Engineer: The target is a YqcC-like domain-containing protein from Pseudomonadaceae: MSQADWQALSESLAELERLMRELALWSEQAPQPQRMNSRAPFFVDTLAFEEWLQWVFIPRMRVIAEQRAGLPPGCNVTPMGEEAFIHLAGRQQALLTVLARIDRLATRLAD

The starting design is an 80-residue minibinder: MTFEEFVKEYSEEENEEEILKLLEERLKILINHFLKKEKRPLSEKERKEKEERLRRIFEANIFWMSPDFEEIYIKKKRRR

Here is the predicted structure of the unmutated complex.
Amino acid sequence: MSQADWQALSESLAELERLMRELALWSEQAPQPQRMNSRAPFFVDTLAFEEWLQWVFIPRMRVIAEQRAGLPPGCNVTPMGEEAFIHLAGRQQALLTVLARIDRLATRLAD
Amino acid sequence: MTFEEFVKEYSEEENEEEILKLLEERLKILINHFLKKEKRPLSEKERKEKEERLRRIFEANIFWMSPDFEEIYIKKKRRR
């Protein structure tokens, strides 16, 4: 069951990227290095939430999923997406559904 | 998990107060960011509700928000 969950996590991360590209939330250009050095929650002082997803969350989750390393406890990023994507006027619903799936998988895969 | 639960589980006893203070300071950053984005003044009740929601969001994601908190988790794993 955890093997299937690790595979589902990898697939969900790929779907998250696909939806972000479709919604024009995926950037072609990496943030400048000083923006990546934040200590603030979700890097709110230097990154938009979609930038945090693209450049911090997804890469880290992919490394963990590839190594099948136990996940740290506590992942519930869907509420941040609810705050950040309200301007998309309903188009964000599939994106939020994938975030909720990732939150559930991360909870099951936590050490 | 609450900030208090986190510091009891993942910090040295002598550092618990310091780590708790750091978590509260970072929560203030998150709160101020979202309050600054409000287009209208919030009532005291609305502000307190938003602050509590943001605290719960932070508490649900402590390890994902910063590499230094993830490092704390890895260090505890090694001691086990």
């Amino acid at each position: 069951m955890s093997q299937a969950d690790w595979q589902a996590l990898s697939e969900s991360l790929a779907e998250l990227e696909r939806l972000m590209r479709e919604l024009a939330l995926w950037s072609e250009q990496a943030p400048q290095p000083q923006r990546m050095n934040s200590r603030a929650p979700f890097f709110v002082d230097t990154l938009a939430f979609e930038e945090w997803l693209q450049w911090v969350f997804i890469p880290r989750m992919r490394v963990i999923a590839e190594q099948r390393a136990g996940l740290p406890p506590g992942c519930n990023v869907t509420p941040m997406g609810e705050e950040a994507f309200i301007h998309l006027a309903g188009r964000q619903q599939a994106l939020l559904t994938v975030l909720a799936r990732i939150d559930r998988l991360a909870t099951r895969l936590a050490d | 998990m609450t900030f208090e639960e986190f510091v009891k589980e993942y910090s040295e006893e002598e550092n618990e107060e310091e780590i708790l203070k750091l978590l509260e300071e970072r929560l203030k950053i998150l709160i101020n960011h979202f309050l600054k984005k409000e287009k209208r003044p919030l009532s005291e009740k609305e502000r307190k509700e938003k602050e509590e929601r943001l605290r719960r969001i932070f508490e649900a994601n402590i390890f994902w928000m910063s590499p230094d908190f993830e490092e704390i988790y890895i260090k505890k794993k090694r001691r086990r």

How does it sit?

Analyst: Every structure and outcome here is a prediction, with no binding measurements behind it. The binder's second helix lies along the target loop from Arg39 to Val44. Its third helix meets that loop and another, around target Pro72 to Asn76, and forms salt bridges with target Glu82 and Glu83. Its fourth helix reaches target Arg60 and Asp111.

Engineer: With that design as our reference, what does the binder mutation N61L do?

Analyst: Asn61, in the third helix, touches target Phe42 and Asn76 and hydrogen-bonds to the Asn76 backbone. The variant is predicted to bind worse. Leucine adds contact with target Cys75 and Val77 but cannot make that hydrogen bond, which is the likely cost. A backbone bond between binder Ala60 and target Cys75 also disappears.

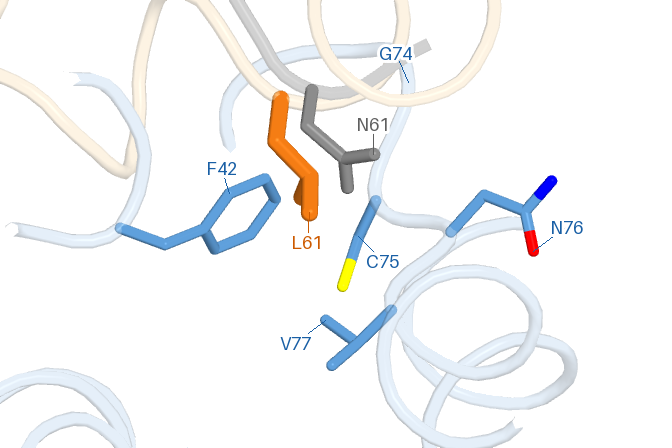
N61L beside target Phe42 and Asn76, with the old side chain gray, the new one orange and target residues blue. Each close-up shows one of several predicted models, with close polar atoms joined by dashes; the text follows the consensus of the predictions, so the two can differ.

Engineer: What about M1K?

Analyst: Met1, at the binder's tip, only grazes target Pro73. Predicted binding is about the same. Lysine finds no steady partner, and binder Tyr73 loses contact with target Pro72, apparently at little cost.

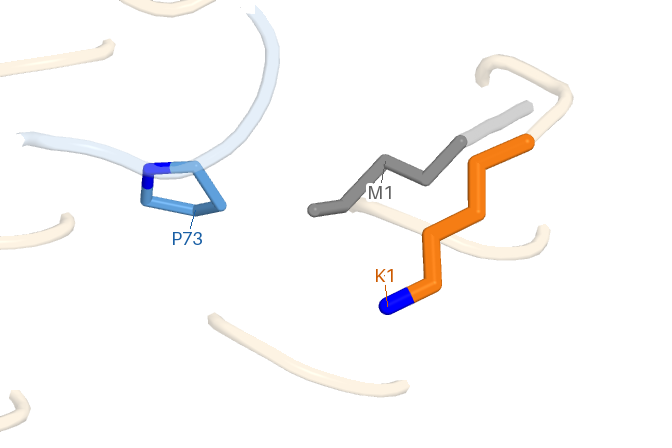
M1K near target Pro73.

Engineer: And W64E, in the third helix?

Analyst: Trp64 nestles among target Phe57, Arg60, Met61, Ile64, Leu71, Pro72 and Cys75, and hydrogen-bonds to the Gly74 backbone. With glutamate, the design is predicted to bind far worse. The pose shifts, and Glu64 meets target Pro41, Phe42 and Trp52, bonding to the Phe42 backbone and pairing with Arg60. Those polar links probably cannot replace a large ring in a mostly hydrophobic pocket.

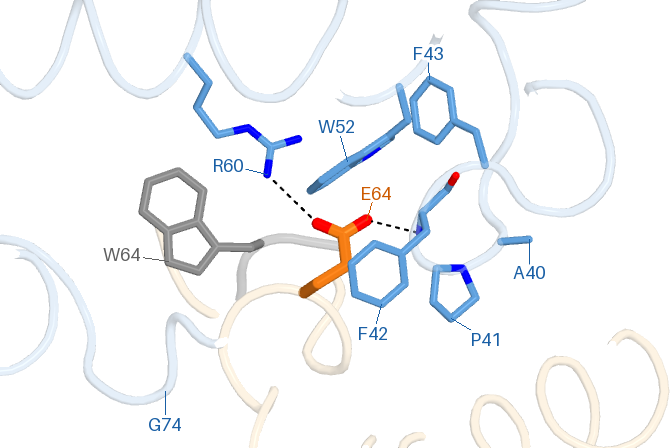
W64E with target Pro41, Phe42, Trp52 and Arg60.

Engineer: How does N61F fare?

Analyst: It replaces the asparagine that touches target Phe42 and bonds to the Asn76 backbone, and the prediction is worse binding. The ring reaches further, to target Trp52, Phe57, Cys75 and Val77, but the same hydrogen bonds vanish as with leucine. Extra nonpolar contact seems a poor trade for a well-placed amide.

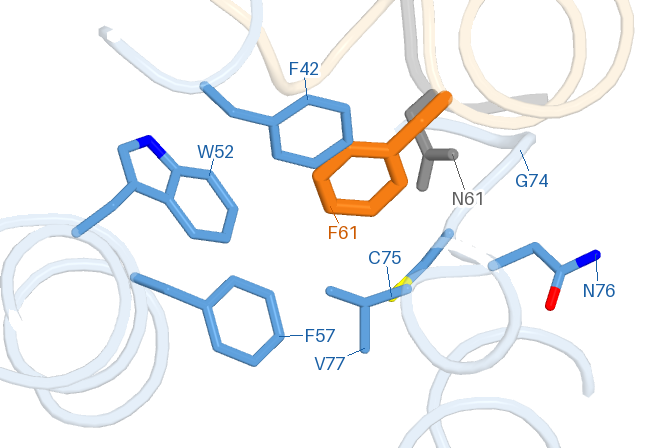
N61F among target Phe42, Trp52, Phe57 and Asn76.

Engineer: What happens with Y10F?

Analyst: Tyr10, in the first helix, lightly brushes target Pro73. Removing its hydroxyl leaves predicted binding essentially unchanged. Phenylalanine makes the same faint contact, so the hydroxyl appears to contribute little.

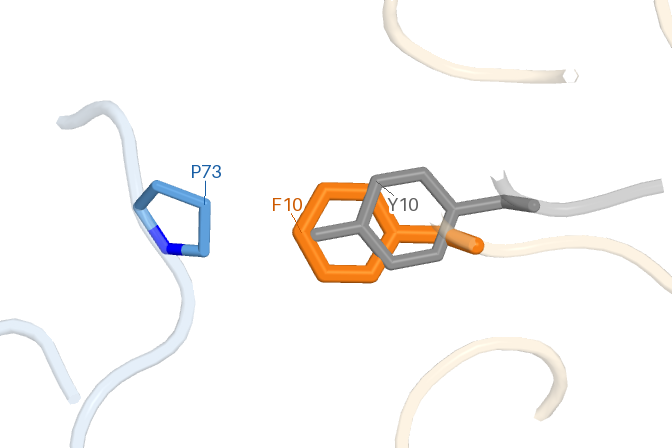
Y10F near target Pro73.

Engineer: And H33M, in the second helix?

Analyst: His33 rests against target Val44. This round is predicted to bind much like the reference. Methionine keeps that contact and extends to target Asp45, whose charge presumably offers little to a nonpolar side chain.

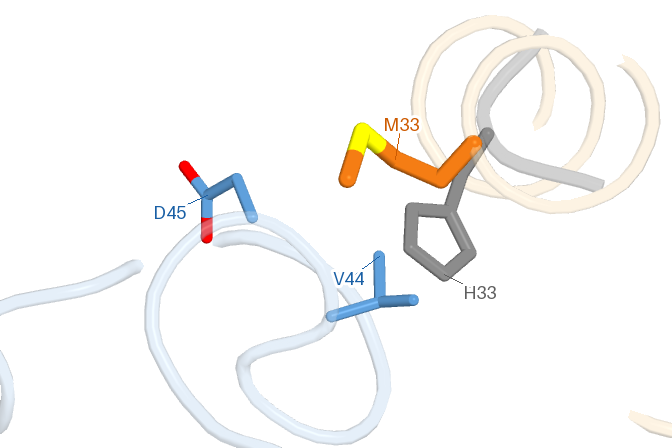
H33M beside target Val44 and Asp45.

Engineer: What does F63I do?

Analyst: Phe63, in the third helix, lies against target Pro72 and Pro73. The variant is predicted to bind far better and becomes the reference. Isoleucine touches the same prolines, while neighboring binder Trp64 gains a hydrogen bond to the target Pro72 backbone. The smaller, branched side chain may let the tryptophan seat more favorably. The bond from binder Ala60 to target Cys75 is lost here too, so it appears dispensable.

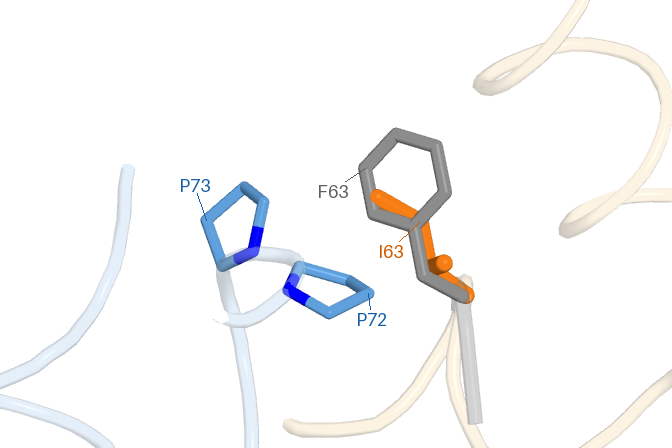
F63I against target Pro72 and Pro73.

Engineer: With Ile63 in place, what about N61V?

Analyst: Asn61 still touches target Phe42 and bonds to the Asn76 backbone. With valine, the design is predicted to bind far worse. It keeps both neighbors but loses the side-chain hydrogen bond, the likely problem it shares with leucine and phenylalanine. Binder Lys50 and Arg53 also lose their salt bridges to target Glu83, and a new bond from the binder Ile57 backbone to target Asn76 does not appear to compensate.

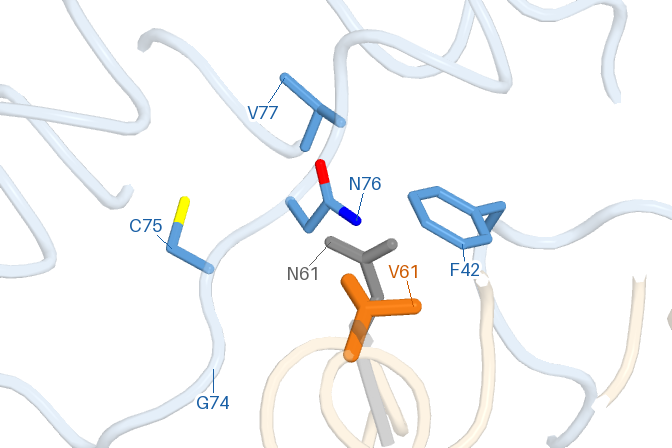
N61V beside target Phe42 and Asn76.

Engineer: And M65S?

Analyst: Met65 ends the third helix, touching target Pro41 and Phe42 and sharing a backbone hydrogen bond with Phe42. Serine is predicted to bind better, so M65S joins F63I in the reference. Those interactions all persist, and binder Leu30 gains contact with target Val44. A smaller residue may let this target loop settle more comfortably, though the local contacts don't explain the gain.

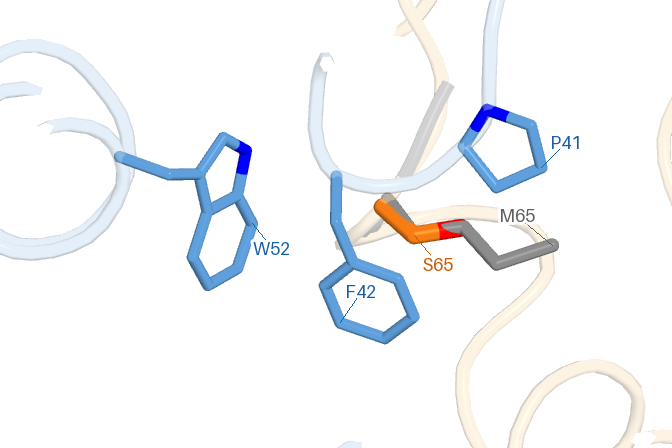
M65S with target Pro41, Phe42 and Trp52.

Engineer: How does F34Y compare?

Analyst: Phe34, in the second helix, leans on target Met80 and Glu83. Predicted binding stays level, so the reference stands. Tyrosine keeps both contacts, suggesting that the shared ring does the work. Changes elsewhere, including a salt bridge from binder Arg80 to target Asp111, bring no net benefit.

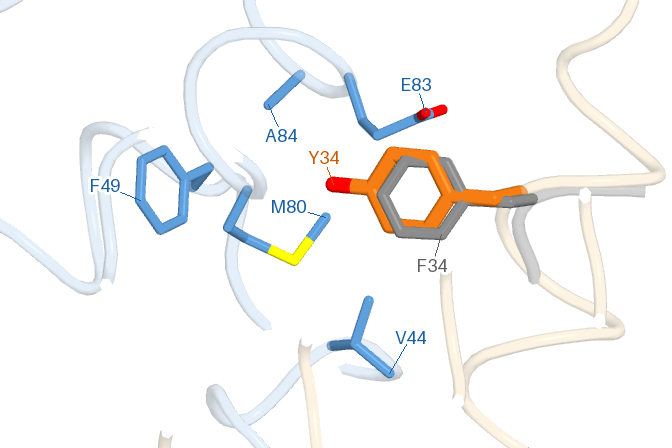
F34Y beside target Met80 and Glu83.

Engineer: What about P67S, in the loop after the third helix?

Analyst: Pro67 sits against target Arg39. The mutation makes little difference to predicted binding. Serine only skims target Ser38 and Arg39, but binder Arg26 and Asp68 gain contact with that arginine, perhaps making up the loss.

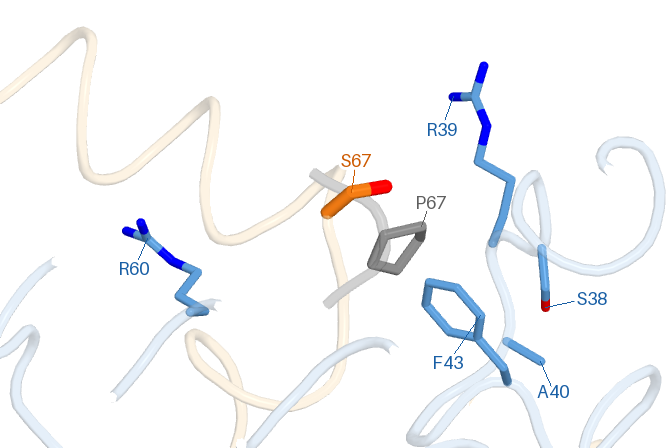
P67S near target Ser38 and Arg39.

Engineer: And K50H?

Analyst: Lys50, in the third helix, forms a salt bridge with target Glu83. The variant is predicted to bind about equally well. Histidine hydrogen-bonds to the same glutamate, while binder Arg53 loses its bridge to target Glu82. A full positive charge seems unnecessary at position 50.

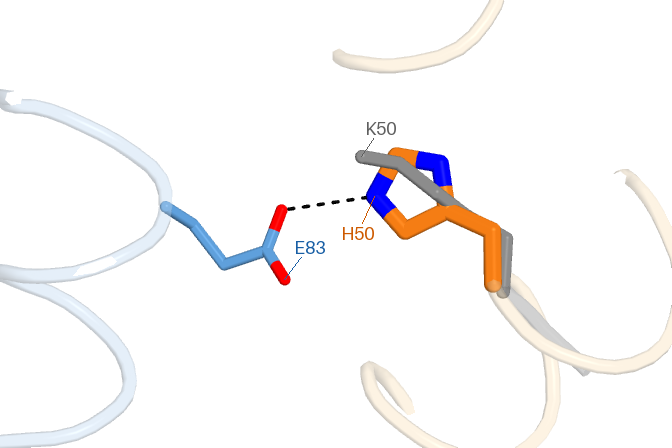
K50H beside target Glu83.

Engineer: What does H33Y do?

Analyst: His33 again starts out against target Val44, and the prediction is no real change. Tyrosine touches the same valine. Since histidine, methionine and tyrosine all serve, this contact probably has little chemical specificity.

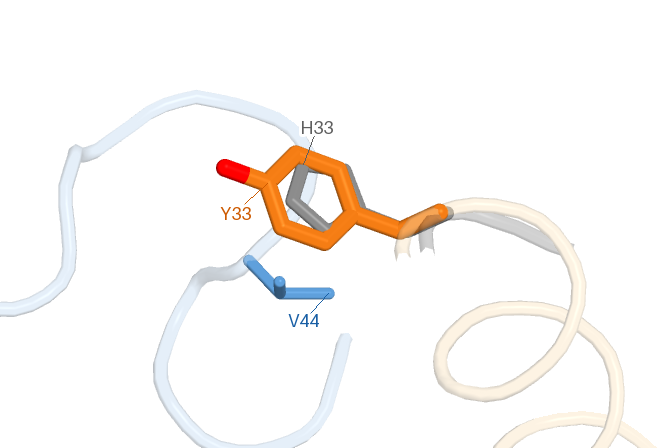
H33Y against target Val44.

Engineer: How about F58V?

Analyst: Phe58, in the third helix, contacts target Pro41. Predicted binding holds steady. Valine still reaches the proline, while binder Leu30 and Leu54 pick up target Phe42 and Glu83, respectively. The ring appears optional, perhaps because its neighbors adjust.

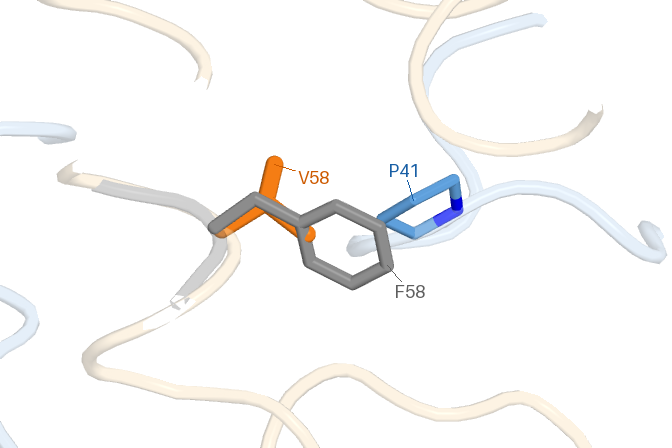
F58V beside target Pro41.

Engineer: And R53Y?

Analyst: Arg53, on the same helix, pairs with target Glu82 and Glu83. The tyrosine variant is predicted to bind about as well as the reference. It makes only glancing contact with target Pro79 and Glu83. The lost salt bridges may be worth little, as is common where water competes for the charges.

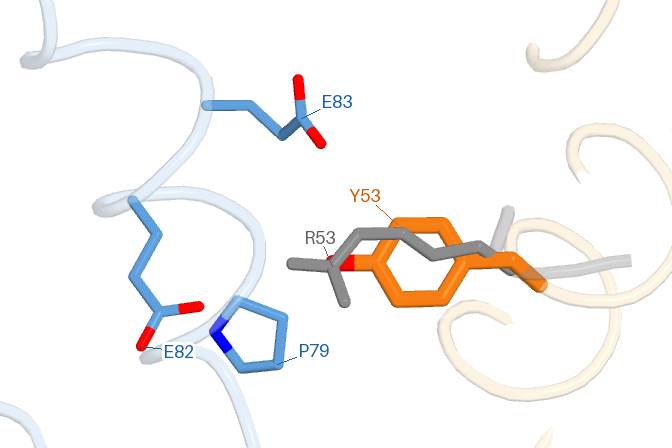
R53Y near target Pro79, Glu82 and Glu83.

Engineer: What happens with L30F?

Analyst: Leu30, in the second helix, touches target Val44. This round comes out even in predicted binding. Phenylalanine adds target Pro41, Phe42 and Met80, while binder Asn61 loses contact with target Val77. The contacts don't explain why the wider coverage brings no gain.

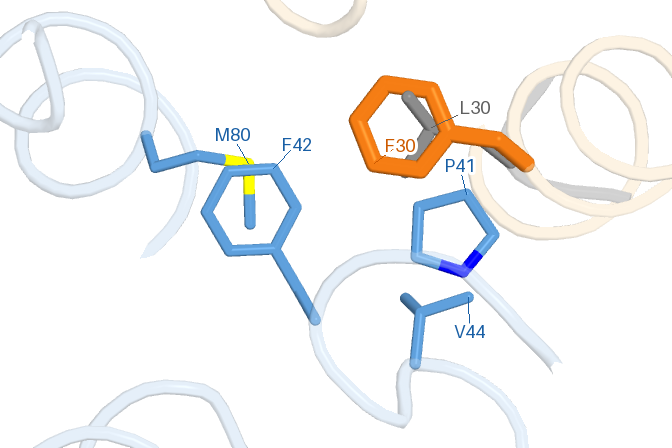
L30F among target Pro41, Phe42, Val44 and Met80.

Engineer: Which design is best overall?

Analyst: The one carrying F63I/M65S, which is predicted to bind far better than the start, with a confidently modelled interface: MTFEEFVKEYSEEENEEEILKLLEERLKILINHFLKKEKRPLSEKERKEKEERLRRIFEANIIWSSPDFEEIYIKKKRRR

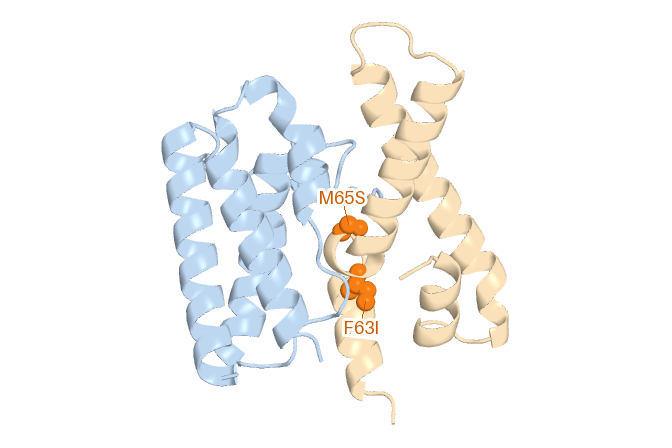
The final complex, with the target pale blue, the binder pale orange and the F63I/M65S side chains as orange spheres.

Engineer: So what does this target want from a binder?

Analyst: The predictions favor a close fit at the end of the binder's third helix. Position 64 suits tryptophan, which fills the pocket around target Phe57, Met61 and Leu71 and bonds to the Pro72 backbone. Position 61 suits asparagine, whose amide bonds to the target Asn76 backbone. Isoleucine is preferred to phenylalanine at 63, against target Pro72 and Pro73, and serine to methionine at 65, beside target Pro41 and Phe42.

Binder positions 30, 33, 34, 50, 53, 58 and 67 tolerate the single mutations tried, including those that remove salt bridges, though combined changes remain untested. The predictions argue against an acidic residue in the tryptophan's pocket, and against trading the Asn61 hydrogen bond for a hydrophobic side chain, even one that touches more of the target.